Redesigning a minibinder against a DinB family protein from Chthonomonas

The surface covered by this minibinder was a largely helical face of a DinB family protein from Chthonomonas, made of its first helix, a long helix near its C terminus and some neighbouring loops. All the structures and outcomes here came from computational prediction, and none was tested by experiment.

The target sequence: MAQSLLAFLKSQSREAYQSFLREIEAITPQEALYHKHPHWPGQTWGIGQDGSIAGIVYHVAAWKQASLPLLRGEEAVSPMEHPEILPPPSISWPEICSWYREVGAAWCDQLEQLQESDIERNCFFFDENPLPLSRVISEIMLHDVQHASQIEYLRQHLRAEKVTS

The starting binder, 70 residues long: MFEDLSEALRGLDHRDRVRVLAYVFRNNLNNPEGLERITELIRDTGKPEIRREFPLRYDPDDPDDPRFFR

Co-folded model of the target and the binder:
């Protein structure tokens, strides 16, 4: 039988989460704080983003945590307006990793509780027009994959700097 | 259908995976024939064809890209 859209979203979300974990698990606290681009101008758009790997992981965990109520059919509170729902951005690299792991596991566990009829439900996705939950899940999963690509980019530049220094 | 696509996606690096997934999610989620064509394209072609057929709408290396939550 053909795999359903919901089954695909669950599978791809789990793959994205596991891939993200693999990307960060070999990173030391020193590497996590590396800034490839000290002039990286867009950090004002992302919670926690300061141009480092640690900032990227904080950012991804923050938005996934804030989005988790949407999987339960609940309203989500914007972390931009209510930053108190997040841990302090000064938490250590191991604490950020532990937090991402916890949030990602909770996200995947909530996905497993969904039924096919749930993913067409309209959701308010942080100051945007309503979107079906299938789109919300897709965007959160793409968010993981996109930021894993940024982490890979930063790791490659870290290796290149070690060779040339 | 999605199973074959999932297998094909595992062979792509992160950037190419983003290209294909963004296209699939925004254009072809309800189109089995389209999903089959995408799967075959990934399997039959190399990275240049993936990048030509699924151009990025955003730059994953640009932190100012407004593609998400903006």
């Amino acid at each position: 039988m053909a795999q359903s859209l919901l089954a695909f979203l669950k599978s791809q979300s789990r793959e994205a989460y596991q891939s993200f974990l693999r990307e960060i698990e070999a990173i030391t606290p020193q590497e996590a704080l590396y800034h490839k681009h000290p002039h990286w101008p867009g950090q004002t758009w992302g919670i926690g983003q300061d141009g480092s790997i640690a900032g990227i992981v904080y950012h991804v965990a923050a938005w996934k945590q804030a989005s988790l109520p949407l999987l339960r059919g609940e309203e989500a509170v914007s972390p931009m307006e209510h930053p108190e729902i997040l841990p302090p951005p000064s938490i250590s690299w191991p604490e950020i990793c532990s937090w991402y792991r916890e949030v990602g596991a909770a996200w995947c566990d909530q996905l497993e509780q969904l039924q096919e009829s749930d993913i067409e439900r309209n959701c308010f996705f942080f100051d945007e027009n309503p979107l079906p939950l299938s789109r919300v899940i897709s965007e959160i999963m793409l968010h993981d994959v996109q930021h894993a690509s940024q982490i890979e980019y930063l790791r490659q530049h870290l290796r290149a700097e070690k060779v040339t220094s | 259908m999605f199973e074959d696509l999932s297998e094909a996606l595992r062979g792509l690096d992160h950037r190419d995976r983003v290209r294909v997934l963004a296209y699939v999610f925004r254009n072809n989620l309800n189109n089995p024939e389209g999903l089959e064509r995408i799967t075959e394209l990934i399997r039959d072609t190399g990275k240049p064809e993936i990048r030509r057929e699924f151009p990025l709408r955003y730059d994953p290396d640009d932190p100012d890209d407004p593609r998400f939550f903006r």

At the outset, the binder's first helix laid Phe2, Leu5 and Leu9 against the target's Phe8. Its second helix ran from His14, near the target's Ser19, to Phe25, which sat among the target's Phe8, Leu9, Ser138, Met141 and Leu142. Its tail reached the target's Trp40, Gln146 and Tyr153. In each round, a script made two mutations in the best design so far.

In round one, the L9V+F69I form of the binder was predicted to grip the target about as tightly as the starting design. In the first helix, Leu9 had rested on the target's Phe8, while the shorter valine only grazed the target's Gln12. In the tail, Phe69 had hardly reached the target's Trp63, while isoleucine settled against its Trp45 and Gly46. A loss and a gain may have cancelled, and the starting design stayed.

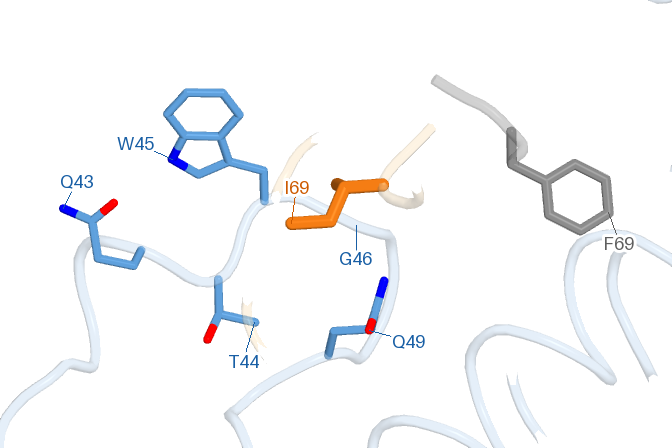
F69I near the target's Trp45 and Gly46, with the old binder laid onto the new pose, the old side chain in gray, the new one in orange and target residues in blue. Dashes in these pictures mark polar contacts in a single prediction; a bond that most other predictions lack is treated as absent in the text.

Let's talk about H14S+R70L, from round two. It left predicted binding about the same. His14 had hydrogen bonded to the target's Ser19 and Glu152 and leaned on its Ala148 and Ser149, while the terminal Arg70 had just brushed the target's Glu128. The variant could not be placed reliably, so the contacts offered no explanation. It was set aside.

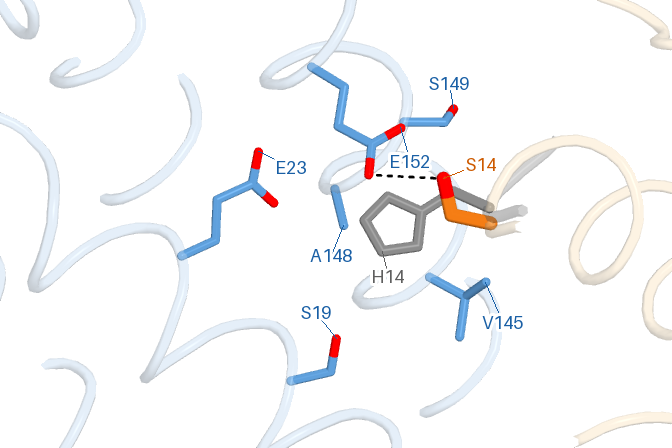
H14S with the target's Ser19, Glu23, Ala148, Ser149 and Glu152.

In round three, R17M+R26E was predicted to preserve affinity. In the second helix, methionine at 17 lay against the target's Val145, which arginine had only skimmed. Arg26 had formed a salt bridge with the target's Glu139 but also sat near its like-charged Arg135, and glutamate made no lasting contact. Giving up an attraction together with a repulsion may have cost little. Neither mutation was kept.

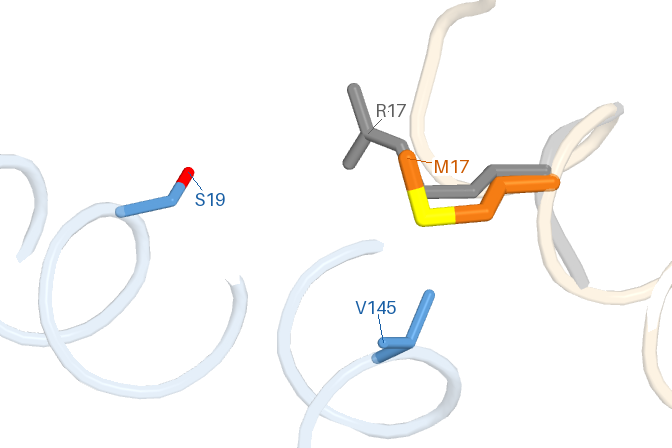
R17M with the target's Ser19 and Val145.

In round four, the D61G+P63V variant's modelled affinity probably stayed level with the starting design. In the tail, Asp61 had rested on the target's Tyr153 and Pro63 on its Trp40. Glycine scarcely met Tyr153, and valine only brushed the target's Gln150. Those two side-chain contacts apparently contributed little, and the starting design stood.

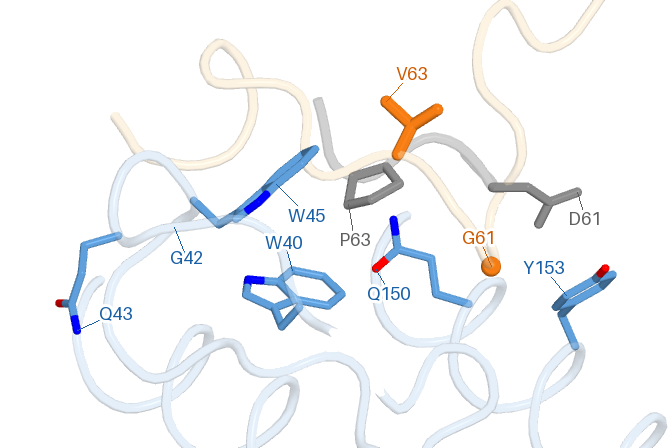
P63V and D61G with the target's Trp40, Gln150 and Tyr153.

What V18H+F69W did to predicted binding in round five was strengthen it. In the second helix, Val18 had touched the target's Val145 and Gln146, and histidine kept only Gln146, whose amide suits a polar neighbour. Trp69 lay against the target's Trp40 and Gln150, where phenylalanine had been almost out of contact. The backbone of the binder's Phe68 also gained a hydrogen bond to Gln150, and its His14 gained one to the target's Glu23. The larger ring may have helped seat the tail, though either mutation could have contributed. This became the best design so far.

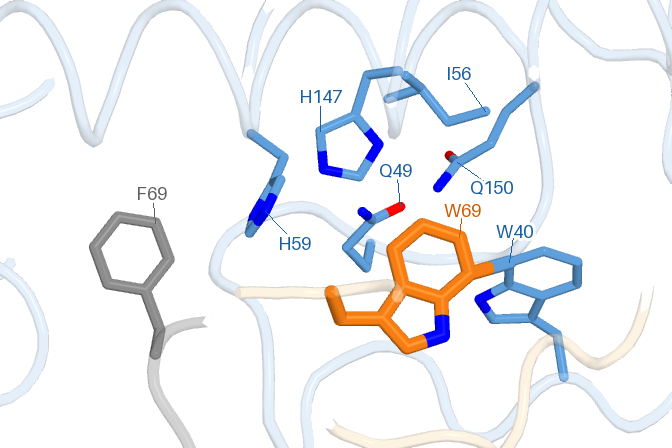
F69W with the target's Trp40, Gln49, Ile56 and Gln150, the old binder laid onto the new pose.

Round six brought N28Q+R70I, and the computed effect on binding was neutral. Loop position 28 stayed off the target with either amide. Arg70 had only grazed the target's His143, whereas Ile70 hydrogen bonded to its His59, His143 and His147. Those bonds came from the backbone and so did not call for isoleucine's side chain, but the contacts left it unclear why they brought no gain. The pair was dropped.

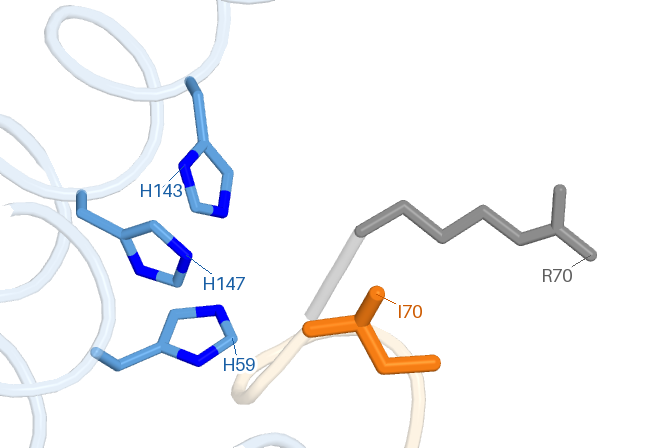
R70I with the target's His59, His143 and His147.

In round seven, the E3Y+H14E form was predicted to hold the target less tightly. Glu3 had lain against the target's Ala2 and Gln3, hydrogen bonding to the latter. His14 had bonded to the target's Glu23 and also touched its Glu152. With no dependable pose for the variant, I can only infer a cause: glutamate at 14 would have put a negative charge beside two others. The tyrosine may have contributed as well, and both were discarded.

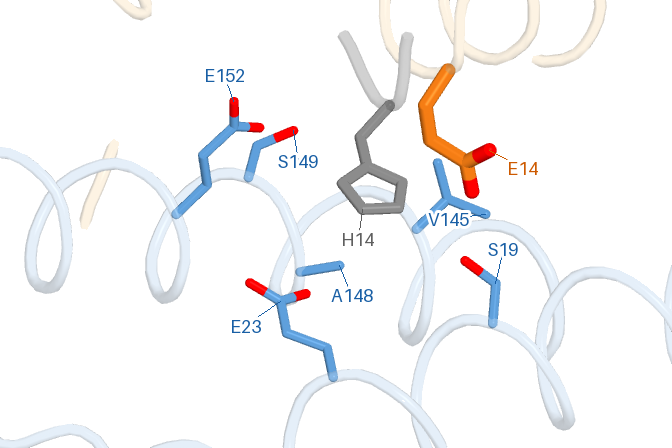
H14E with the target's Ser19, Glu23 and Glu152.

Round eight took us to R17K+N30Q, which helped binding in the prediction. Arg17 had by now formed a hydrogen bond to the target's Gln12 and a salt bridge with its Glu15. Lysine, also positive, kept just the salt bridge. Loop position 30 barely reached the target's Leu5 before or after. Elsewhere, the binder's Met1 and Phe2 gained backbone-to-backbone hydrogen bonds with the target's Gln3, and its His18 met the target's Val145. The benefit may have come from this reseating, and the pair was carried forward.

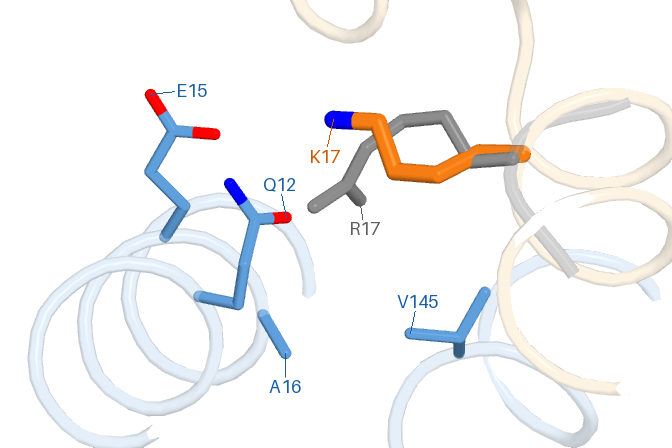
R17K with the target's Gln12, Glu15 and Val145.

In round nine, F2Q+H14N was predicted to reduce affinity sharply compared with the best design so far. Phe2 had paired its backbone with the target's Gln3 and packed against Gln3, Ser4, Leu5 and Phe8 there. His14 had still been bonded to the target's Glu23. The variant had no trustworthy pose. Polar glutamine would be a poor substitute for an aromatic ring beside leucine and phenylalanine, but this round alone could not separate the two mutations. Neither was retained.

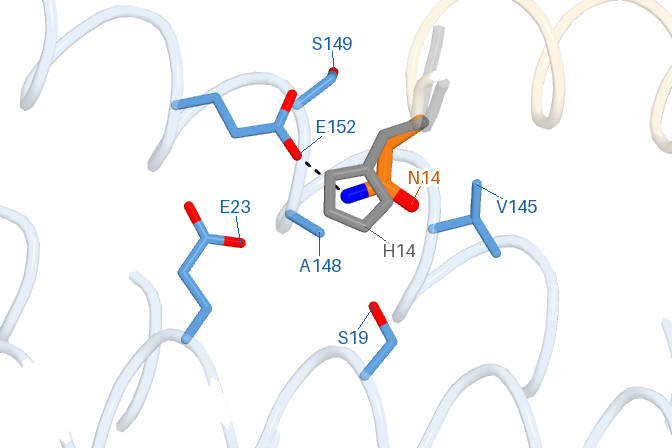
H14N with the target's Ser19, Glu23, Ala148 and Ser149.

In round ten, the A22S+T45S variant's computed affinity probably rose above the best design so far. In the second helix, Ala22 had sat against the target's Leu142, which serine hardly touched, and loop position 45 stayed away from the target. Meanwhile, the binder's His18 moved from the target's Val145 to Leu142, its Lys17 picked up Val145, and its Asp61 gained a backbone hydrogen bond to the target's Tyr153. The mutated residues' own contacts did not explain the gain, so a small shift in fit may have been responsible. Both serines were kept.

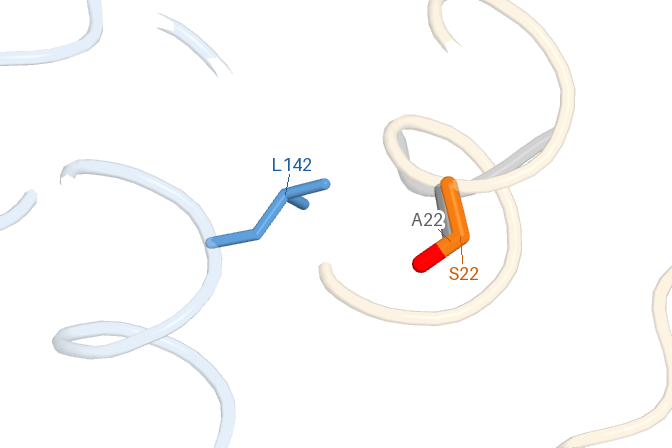
A22S with the target's Leu142.

What H14N+N28D did in round eleven was strengthen the modelled binding. His14 had hydrogen bonded to the target's Glu23. The smaller, neutral asparagine bonded to the target's Ser19 instead and still rested on its Ala148 and Ser149. Position 28 remained out of contact, and the binder's Lys17, His18 and Tyr58 each lost some packing, so the source of the gain was uncertain. Still, asparagine was evidently acceptable at 14, which pointed to F2Q as the likelier cause of the drop in round nine. This became the best design so far.

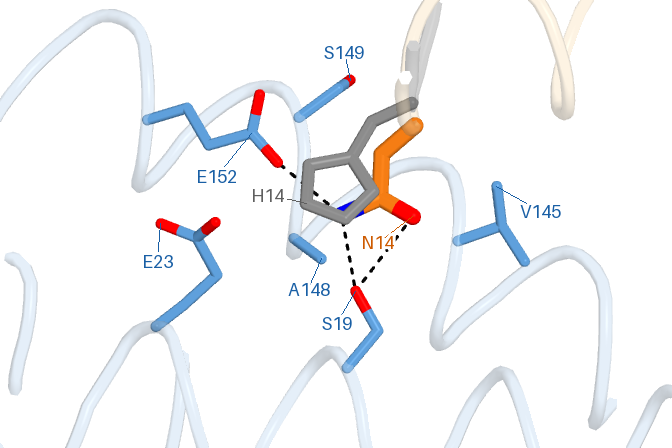
H14N with the target's Ser19, Ala148 and Ser149.

For H18V+F68W in round twelve, the predicted effect was unfavorable for binding. Histidine at 18 had touched only the target's Gln146, while valine also reached its Leu142 and Val145. In the tail, Trp68 repeated Phe68's contacts with the target's Gln150 and Tyr153. But the binder's Asn14 lost its hydrogen bond to the target's Ser19 and its contact with Ala148. Extra hydrophobic packing at 18 may have come at the price of a worse fit one helical turn away. The pair was dropped.

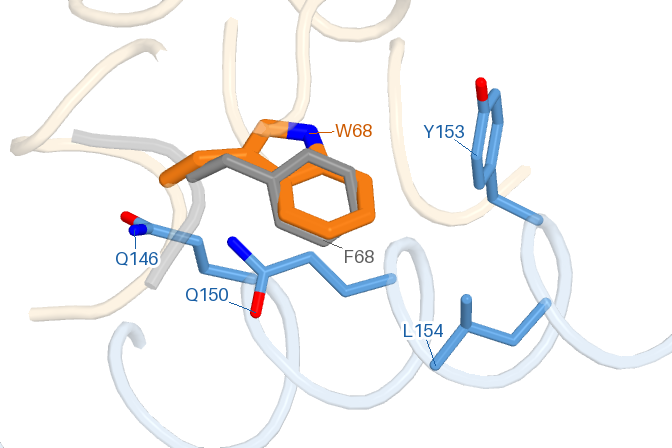
F68W with the target's Gln146, Gln150, Tyr153 and Leu154.

In round thirteen, the M1D+R67D form was expected to grip the target less tightly. Met1 had made a backbone-to-backbone hydrogen bond with the target's Gln3. Aspartate touched the target's Ala2 and bonded to the Gln3 backbone through its side chain instead. In the tail, Arg67's backbone bond to the target's Gln146 gave way to a faint touch from aspartate. Either lost backbone bond could have mattered, and neither mutation was kept.

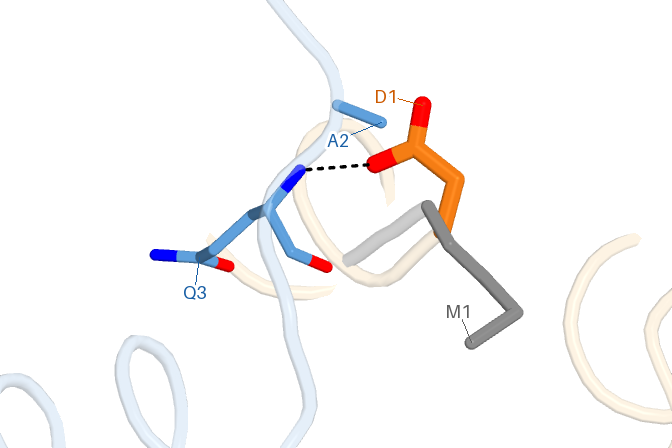
M1D with the target's Ala2 and Gln3.

Let's turn to round fourteen and G34E+E40R, which made no real difference to predicted binding. Both positions lay in the binder's third helix, with no sustained target contact before or after. That probably explains why even a charge reversal was tolerated. The best design so far stood.

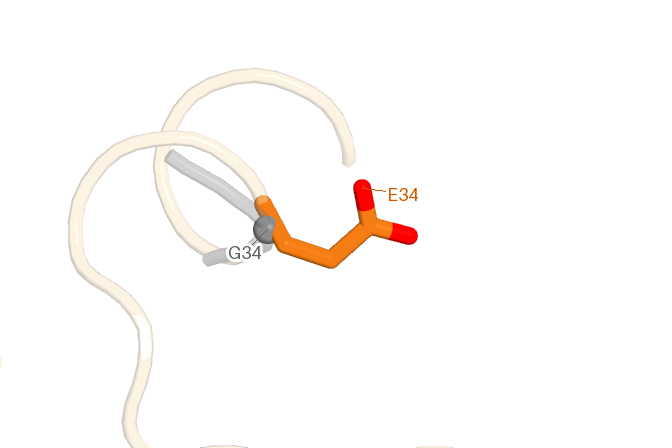
G34E, with no target residue close enough to be drawn.

In round fifteen, M1D+N31T was predicted to lower affinity. Asp1 again replaced the backbone pairing with a side-chain bond to the target's Gln3, while loop position 31 stayed clear of the target. The binder's Arg10 also lost its salt bridge with the target's Glu15, and its Phe25 traded the target's Leu142 for Leu5. A disturbance at the N terminus may have spread along the interface. The variant was set aside.

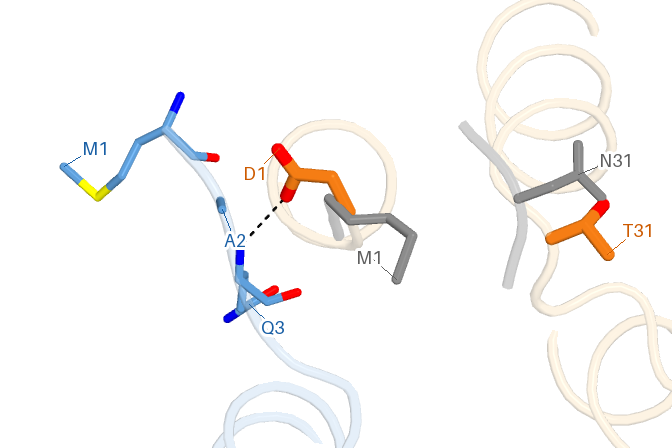
M1D and N31T with the target's Met1, Ala2 and Gln3.

In round sixteen, the M1D+P48E variant's modelled affinity probably sank below the best design so far. Position 48, in the fourth helix, was off the interface with either residue. Asp1 once more gave up the backbone pairing, and the binder's Glu3 and Arg67 lost their backbone bonds to the target's Gln3 and Gln146, respectively. The aspartate seemed the likelier cause, and the pair was discarded.

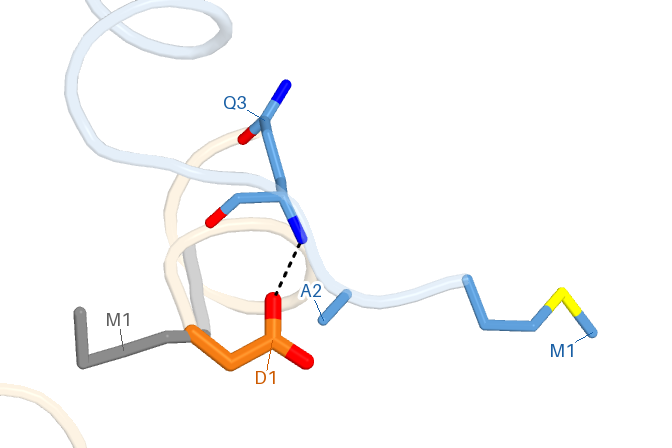
M1D with the target's Met1, Ala2 and Gln3.

What M1D+E53K did to computed binding in round seventeen was weaken it. Position 53, also in the fourth helix, made no steady contact with either charge. Asp1 touched the target's Ala2 and again swapped the backbone pairing with Gln3 for a side-chain bond. M1D had now fared worse with four different partners, which strongly suggested that this exchange was a poor one. The best design so far was unchanged.

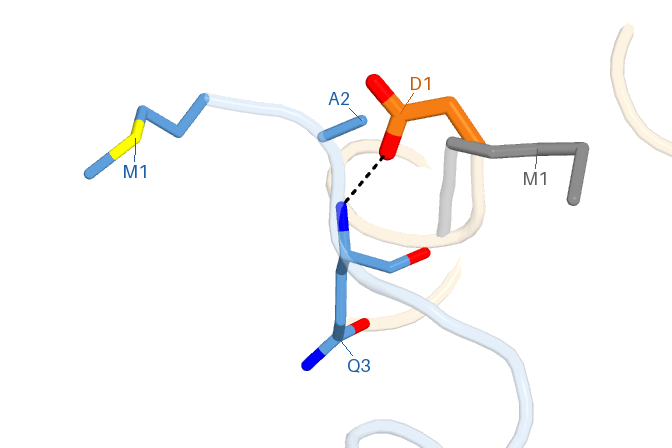
M1D with the target's Met1, Ala2 and Gln3.

For D44H+P48E in round eighteen, the predicted effect was neutral. These positions, in the third and fourth helices, stayed off the target. The binder's Asn14 lost contact with the target's Ala148, and its Pro66 with the target's Trp45, at no evident cost. That P48E was tolerated here supported blaming M1D in round sixteen. Neither mutation was carried forward.

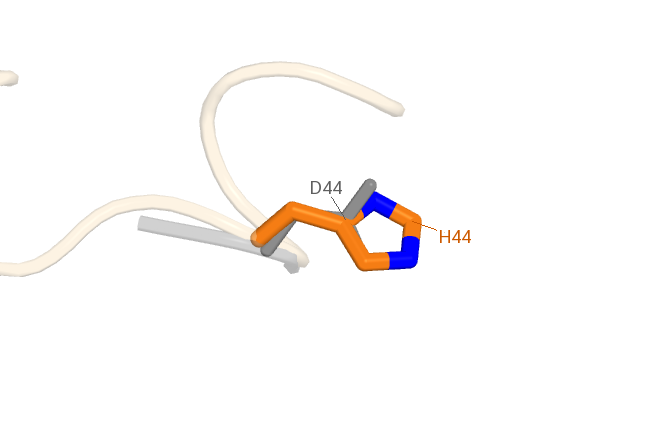
D44H, with no target residue close enough to be drawn.

In round nineteen, the H18V+Q30T form was predicted to hold the target far less tightly. Valine added the target's Val145 to histidine's contact with Gln146, and position 30 still only grazed the target's Leu5. As in round twelve, the binder's Asn14 lost its bond to the target's Ser19 and its contact with Ala148. This time the binder's Phe25 also came away from the target's Met141. The repetition suggested that histidine at 18 helped position the second helix, although Q30T may have deepened the loss. The pair was dropped.

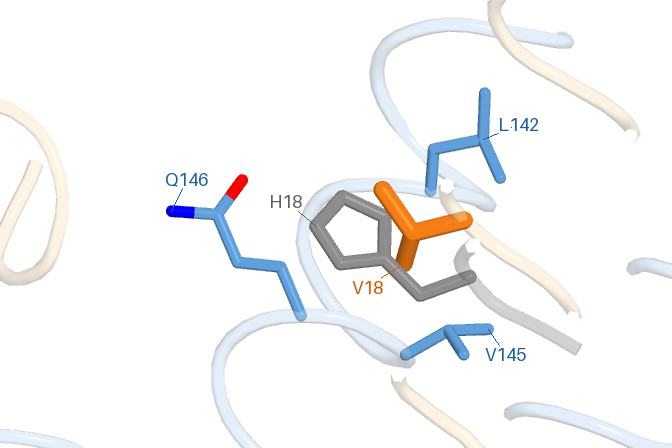
H18V with the target's Leu142, Val145 and Gln146.

The best design overall was therefore the one from round eleven, carrying V18H+F69W, R17K+N30Q, A22S+T45S and H14N+N28D. It was predicted to bind far better than the start, with a confidently modelled interface.

Its sequence: MFEDLSEALRGLDNRDKHRVLSYVFRNDLQNPEGLERITELIRDSGKPEIRREFPLRYDPDDPDDPRFWR

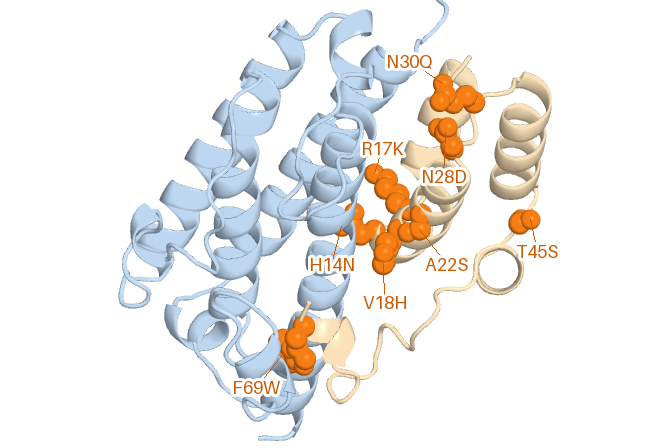
The whole final complex, with the target in pale blue, the binder in pale orange and the side chains that differ from the start as orange spheres.

So what did this target want from a binder? Around the target's Phe8, the predictions favored a hydrophobic cluster of the binder's Phe2, Leu5, Leu9, Leu21 and Phe25, with Phe25 also reaching the target's Met141 and Leu142. They favored an N terminus whose backbone paired with the target's Gln3, and positive side chains at binder positions 10 and 17 facing the target's Glu15. Along the second helix, the preferred combination was a neutral hydrogen-bonding residue at 14, asparagine beside the target's Ser19, with histidine at 18 against the target's Gln146.

In the tail, the predictions favored aromatic rings, with Phe68 on the target's Gln150 and Tyr153, and Trp69 ending up against its Gln49, Gly51 and Ile56. Backbone hydrogen bonds from binder positions 67 to 70 accompanied that packing. The positions tried in the third and fourth helices made no steady contact and looked more forgiving.

Since mutations always came in pairs, the warnings remained inferences. The predictions argued most consistently against aspartate at binder position 1 and a return to valine at 18, and more tentatively against glutamine in place of Phe2 or a negative charge at 14, beside the target's Glu23 and Glu152.